Scientist: One leucine, in a loop of our target, has binder side chains gathered all around it. The target is Cupin, from Betaproteobacteria, possibly a single domain of the protein, and the binder is a 71-residue minibinder.

Target: MTTQGFVASHAKDARFERGLRSFFEYRDLGIHEATQGRVAAHVIRAAGGAAFLSQPHLHRTAFQLVYVLKGWIEFEYEGQGVVRLEAGSCVYQPPGIRHQELGHSDNVELFEVVLPGDFKTEEVSSVNP

Starting design: QFSRKDFLDKFKKQFPSRSPDELEEQADTAYEFYKRDIKKAKKKSGKDPDKAEQRDLFKAALAHLERASAI

Predicted complex (target, then binder):
């Protein structure tokens, strides 16, 4: 049995970096390294100055949880319609659920946990096949 | 040995519907992760990474970028 590392990540030391989506910035929380890739976690926020461009997609995950810390974000989900998430909202995105972001506030901040920590994202033609 | 273009070519293949500007930014970001990891590996071992290590770091940088995407 492999022993996982301990990590604490503090907001005062946060560094946001660009990621796969140009309209968001991502703060790595150290979980991927600490768990040897079993789990990934980020704080995600709107990036200033980037044009919003959203496409339907899915993630090849076993578990994905998103909690809204500030502002709001809106998605269309396969089979669920449009869901608006606000500060305090939490969504569980089942494995492979198709979804598309419809918009977010300029101040949005999200907390996200994903298992496994390394996964693939696939663009799809539509949220509902 | 891996360049920014190598990342761009990978992303064009994986995300064919993305705009050129988006792909360029993604390639820049992944390449920065890669260069950072190359420097870290060189500092840790005292020598430049070999071709096998470079390929591993290239794949790791692609994975790093994709982890920063999961919404």
């Amino acid at each position: 049995m492999t022993t996982q590392g301990f990590v604490a990540s503090h907001a005062k030391d946060a560094r946001f970096e660009r990621g796969l989506r140009s309209f968001f910035e991502y703060r790595d929380l150290g979980i991927h390294e600490a768990t040897q890739g079993r789990v990934a976690a980020h704080v995600i926020r709107a990036a200033g100055g980037a044009a919003f461009l959203s496409q339907p997609h899915l993630h090849r995950t076993a578990f994905q949880l998103v909690y809204v810390l500030k502002g709001w974000i809106e998605f269309e989900y396969e089979g669920q319609g449009v869901v608006r998430l606000e500060a305090g909202s939490c969504v569980y995105q089942p494995p492979g659920i198709r979804h598309q972001e419809l918009g977010h506030s300029d101040n949005v901040e999200l907390f996200e946990v994903v298992l496994p920590g390394d996964f693939k994202t696939e663009e799809v033609s539509s949220v509902n096949p | 040995q891996f360049s920014r273009k190598d990342f761009l070519d990978k992303f064009k293949k994986q995300f064919p519907s993305r705009s050129p500007d988006e792909l360029e930014e993604q390639a820049d970001t992944a390449y920065e992760f890669y260069k950072r990891d190359i420097k870290k590996a060189k500092k840790k071992s005292g020598k430049d990474p070999d071709k096998a290590e470079q390929r591993d770091l290239f794949k790791a940088a692609l994975a790093h970028l994709e982890r920063a995407s999961a919404i």

Colleague: That is target L20. The binder's tail runs past it and ends among the target's strands, near H57, H59 and H99. Every structure and every change in binding here comes from computation, with nothing measured.

Scientist: What does E25N/R36L do to the binder?

Colleague: It scores level with the start, which stays in place. In the binder's second helix, N25 turns a salt bridge with target R18 into a hydrogen bond. L36 gives up a salt bridge with target E17 but escapes the like charge of target R15, so those effects may offset each other.

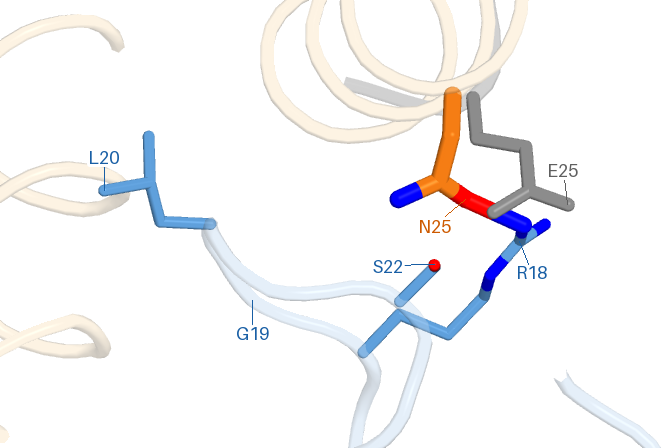
E25N near target R18 and S22, with the old side chain gray, the new one orange and target residues blue. Only one of the repeated predictions is pictured each time, with dashes for its possible hydrogen bonds; the text counts only contacts that most of the models share.

Scientist: And R18A, in the binder's loop?

Colleague: Predicted binding is stronger, making this the best design so far. The arginine has a salt bridge with target E123 and touches target L20, but lies near the positive target R21. Alanine only grazes E123, while the backbone of binder S17 gains a hydrogen bond to it. Relief of repulsion plausibly outweighs the lost contacts.

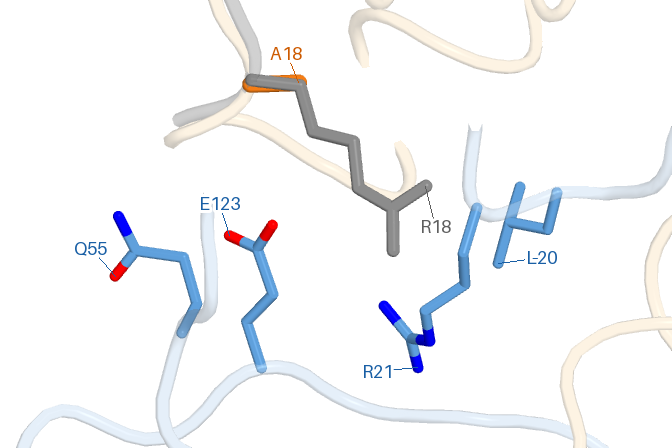
R18A with target L20, R21, Q55 and E123.

Scientist: How does K43A/I71N compare with that?

Colleague: There is no clear predicted change, so neither is kept. Position 43 stays out of the interface. At the binder's tip, I71 nestles against target I44, F75 and L110. Asparagine touches target F24 and F75 instead, retaining a backbone hydrogen bond to target H57. The pocket seems to accept a polar residue here.

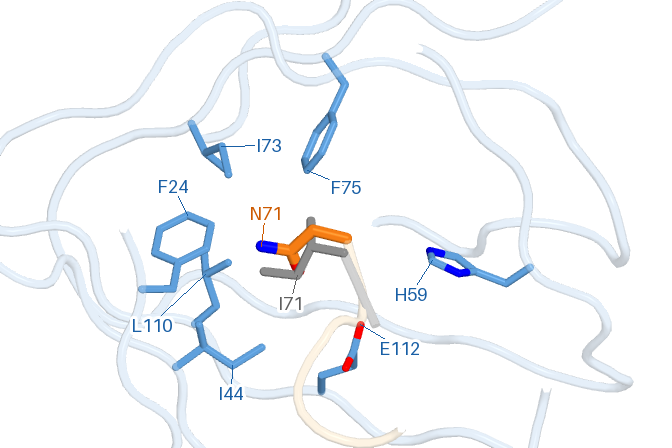
I71N among target F24, I44, F75 and L110.

Scientist: What about R36E/H64K/I71P?

Colleague: The combination is predicted to be tolerated, without displacing the R18A design. E36 loses the salt bridge to target E17, while K64, in the third helix, upgrades its hydrogen bond with E17 to one. Proline rests against target F24, F75 and L110, its backbone bonding to target H57, H59 and H99. Gains and losses may cancel.

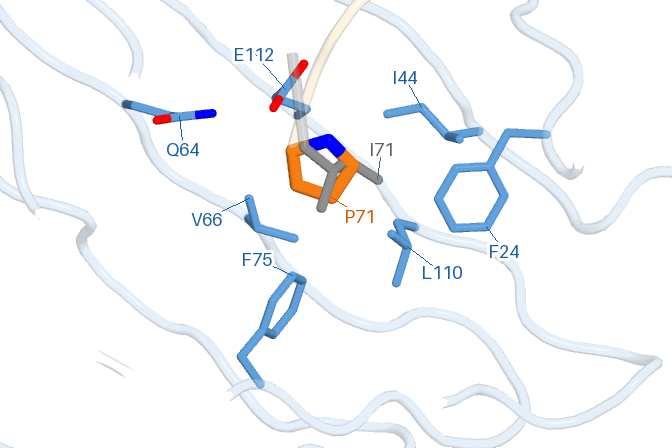
I71P with target F24, I44, F75 and L110.

Scientist: Back in the binder's loop, what happens with F15N/P16V?

Colleague: That brings a predicted loss and is dropped. F15 lies against target L20, T121 and E123, and P16 brushes E123, whereas neither replacement holds on to the target. Binder E66 also loses its salt bridge with target K120. Removing the ring that covers L20 is a likely cause, though replacing proline could also reshape the loop.

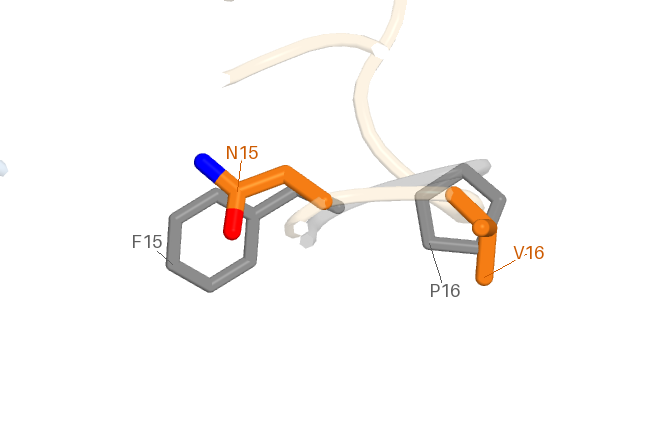
F15N/P16V, with the old binder laid onto the new pose and no target residue close enough to draw.

Scientist: E66D/I71V shortens both side chains. How does it fare?

Colleague: It scores below the best design so far. D66, in the third helix, keeps the salt bridge to target K120 but loses the hydrogen bond to the backbone of target T121. V71 touches the same hydrophobic residues as isoleucine. Shorter reach or a looser fit could be responsible, and this mutant cannot separate them.

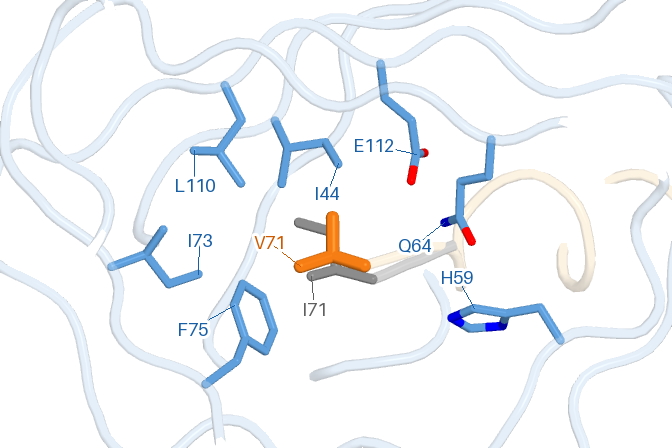
I71V beside target I44, F75 and L110.

Scientist: And T29V/A70G/I71P?

Colleague: This is predicted to be advantageous, and all three join R18A. V29, in the second helix, leans on target R18 as threonine does. G70 trades contact with target F119 for a backbone hydrogen bond to target Y26. P71 fits against target F24, V66, F75 and L110, its backbone bonding to target H59, Q93 and H99. Glycine's flexibility may help seat the rigid proline, but no single substitution can take the credit.

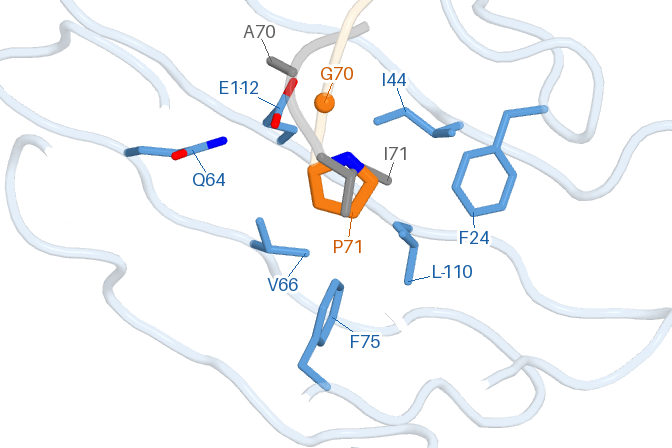
I71P and A70G near target F24, V66, F75 and L110.

Scientist: What comes of L65V/E66W/A68G?

Colleague: A large predicted loss, so it is set aside. V65 still reaches target L20 but no longer target G19. W66 touches target L20 and K120, yet lacks glutamate's salt bridge to K120 and hydrogen bond to target T121. G68 retains its backbone bond with L20 but has no side chain to lay against target Y26. Lost charge pairing and thinner packing probably add up.

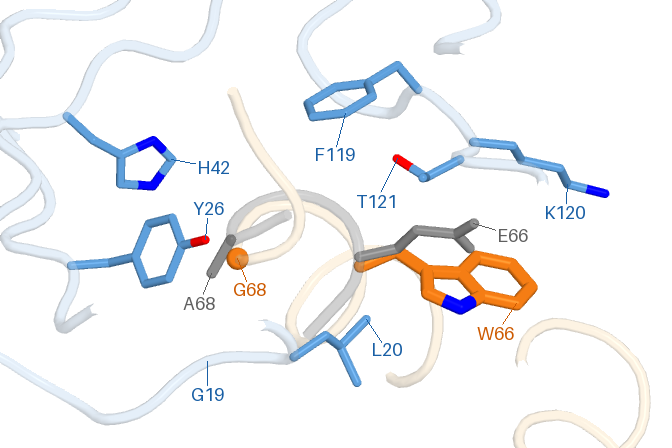
A68G and E66W with target L20, Y26, K120 and T121.

Scientist: How about V29T/P71N?

Colleague: Predicted binding is weaker, so valine and proline stay. T29 still meets target R18. N71 makes backbone hydrogen bonds in the pocket and touches target F75, but loses target F24, V66 and L110. That packing may matter, although asparagine is tolerated in place of isoleucine earlier, so the surrounding sequence or position 29 could contribute.

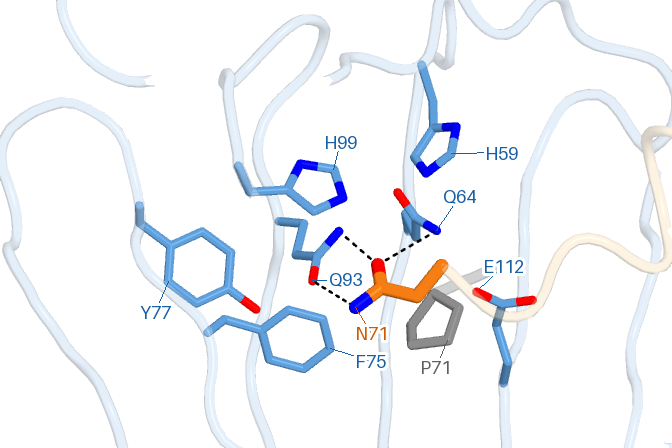
P71N with target H59, F75, H99 and E112.

Scientist: What does R67I do by itself?

Colleague: It scores far below the best design so far and is discarded. From the third helix, R67 forms a salt bridge with target D118, hydrogen-bonds to target H32 and lies against H32 and target G117. The mutant cannot be placed reliably, so its contacts are unknown. A short, uncharged side chain presumably cannot replace that anchor.

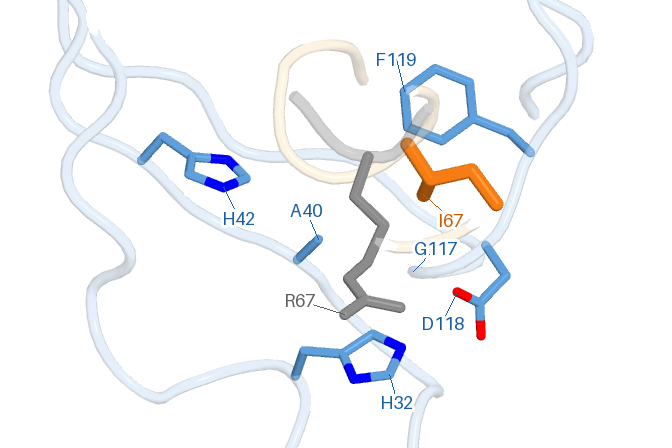
R67I, laid onto the earlier design's pose, with target H32, G117 and D118.

Scientist: And larger side chains, with A18F/A68M?

Colleague: A predicted gain, and both are carried forward. Where alanine just skims target E123, binder F18 spreads across target L20, Q55 and E123, without arginine's charge. In the tail, M68 keeps the backbone bond with L20 and the contact with target Y26, and extends to target G19 and H42. Both seem to fill spare room, though their shares are unknown.

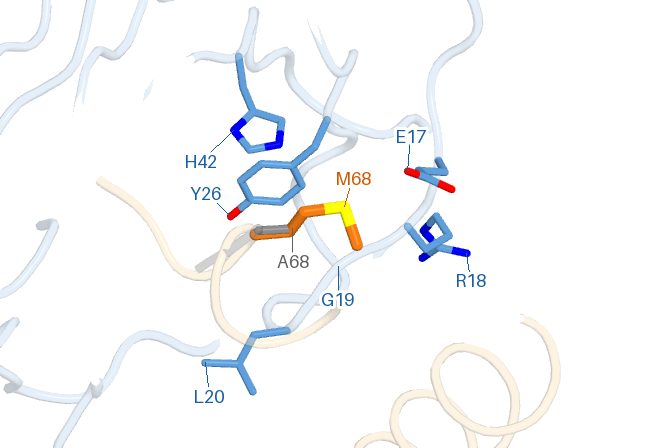
A68M with target G19, L20, Y26 and H42.

Scientist: Where does L62A/M68Y/P71N land?

Colleague: Far below the new best design so far, which stands. Position 62 makes no lasting contact with the target either way, though alanine might support the binder's fold less well. Y68 gains a hydrogen bond to target E17 but leaves target H42. N71 again gives up target F24, V66 and L110. The added polar contacts apparently do not make up for lost packing.

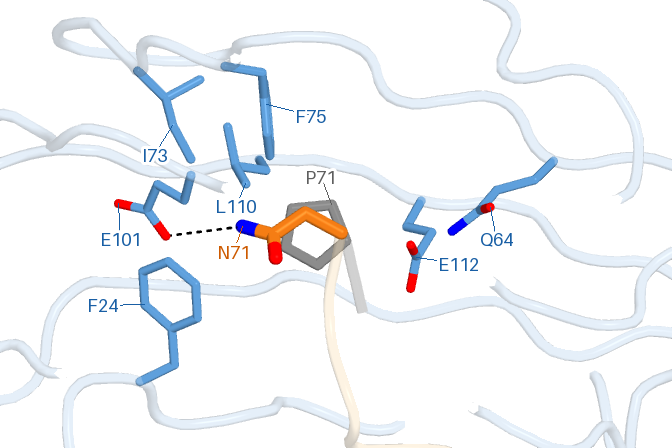
P71N with target F24, F75, E101 and L110.

Scientist: What about K44A?

Colleague: Predicted binding is essentially unchanged, and lysine stays. Neither residue at this second-helix position engages the target, which fits the lack of effect.

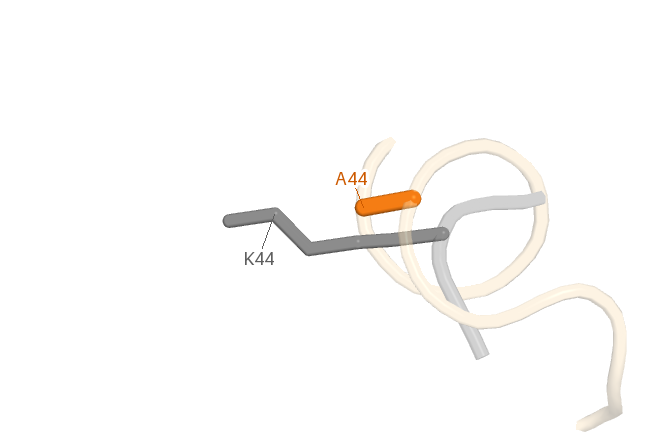
K44A, with no target residue near enough to draw.

Scientist: How does S17R/F18H/R67M do?

Colleague: It is predicted to be severely damaging and is not kept. R17 bonds through its backbone to target Q55 and E123 but lacks serine's side-chain bond to E123. H18 retains only target L20. M67 touches target H32 and H42, without the hydrogen bond to H32 or the salt bridge to target D118. Given R67I, losing the arginine could explain much of this, though the loop may contribute.

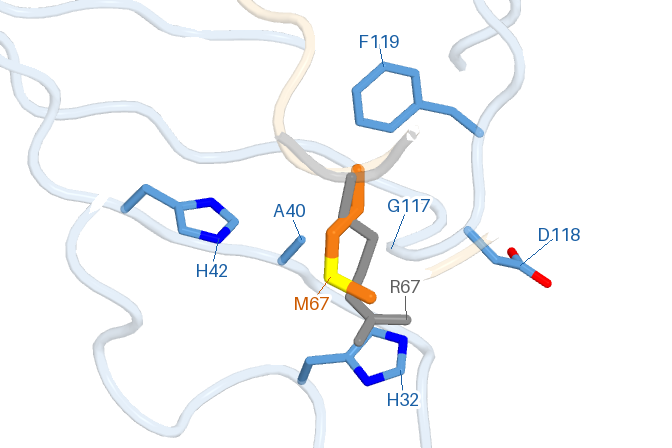
R67M with target H32, H42, G117 and D118.

Scientist: And E22Q/E25F/S69A?

Colleague: It scores about the same, so nothing is adopted. Q22 goes from marginal contact to hydrogen bonds with target Q55 and the backbone of target L53. F25 rests on target R18 and S22, without the salt bridge to R18. A69 keeps its backbone bond to target R21 but loses target T121, as does binder E66. The new contacts may simply balance the lost ones.

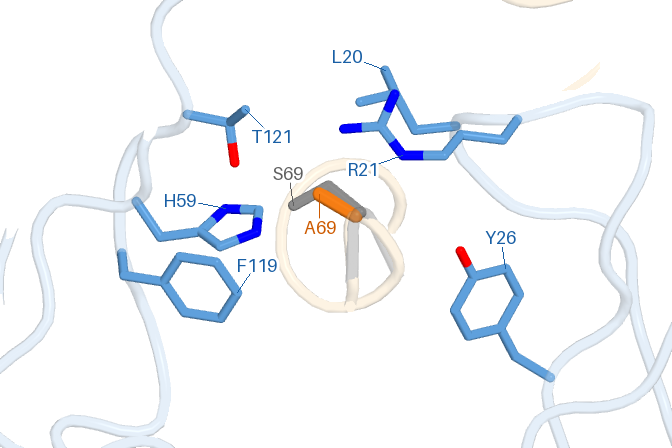
S69A with target L20, R21 and T121.

Scientist: What happens with L65W/E66I?

Colleague: Predicted binding is much weaker, and the mutant is rejected. W65 touches target L20 but loses target G19. I66 has only glancing contacts, with no salt bridge to target K120 or hydrogen bond to target T121. Binder F18 also slips off target Q55 and E123. This echoes L65V/E66W, suggesting that leucine's shape, glutamate's charge or both matter.

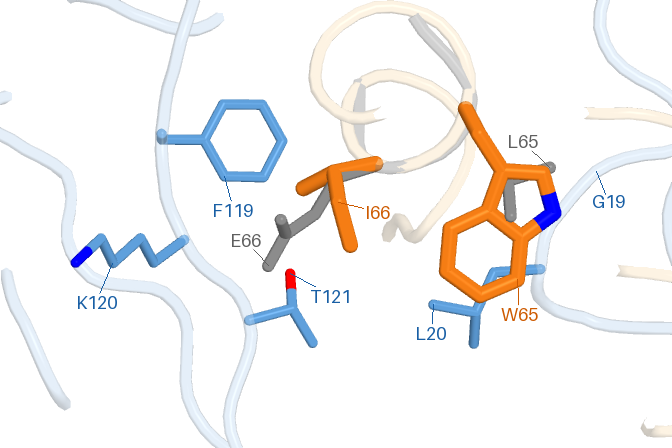
E66I and L65W with target G19, L20, K120 and T121.

Scientist: What does R36E do alone?

Colleague: It is predicted to be neutral and is not retained. R36 sits near the like-charged target R15, but glutamate forms no lasting interaction in its place, and binder V29 loses touch with target R18. Position 36 appears to matter little.

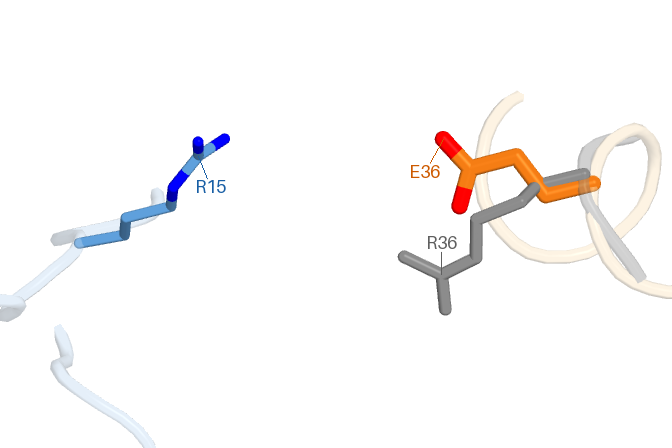
R36E with target R15.

Scientist: So which design is best overall?

Colleague: The one reached with A18F/A68M. Relative to the start it carries R18F/T29V/A68M/A70G/I71P. It scores far above the starting design, and its modelled interface is confident.

Final design: QFSRKDFLDKFKKQFPSFSPDELEEQADVAYEFYKRDIKKAKKKSGKDPDKAEQRDLFKAALAHLERMSGP

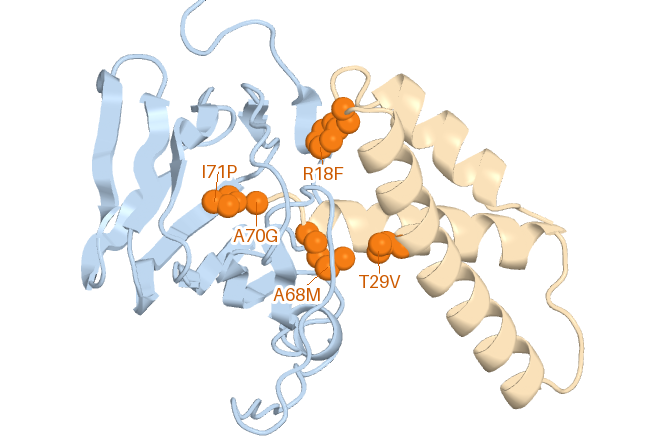
The whole final complex, with the target pale blue, the binder pale orange and side chains that differ from the start as orange spheres.

Scientist: What does this target want from a binder?

Colleague: The predictions favor arginine at binder position 67, reaching target H32 and D118, which has the clearest support. They also favor glutamate at 66, paired with target K120, and hydrophobic cover for target G19 and L20 from binder F15, F18, L65 and M68. In the tail, they prefer a flexible G70 followed by P71, which fills the hydrophobic pocket while its backbone bonds to the polar residues there. Those preferences come mostly from combined substitutions.

They disfavor hydrophobic replacements at 66 or 67, arginine at 18 beside target R21, a small polar residue at 15 and, less certainly, asparagine in place of P71. Binder positions 25, 36, 43 and 44 look comparatively free to vary.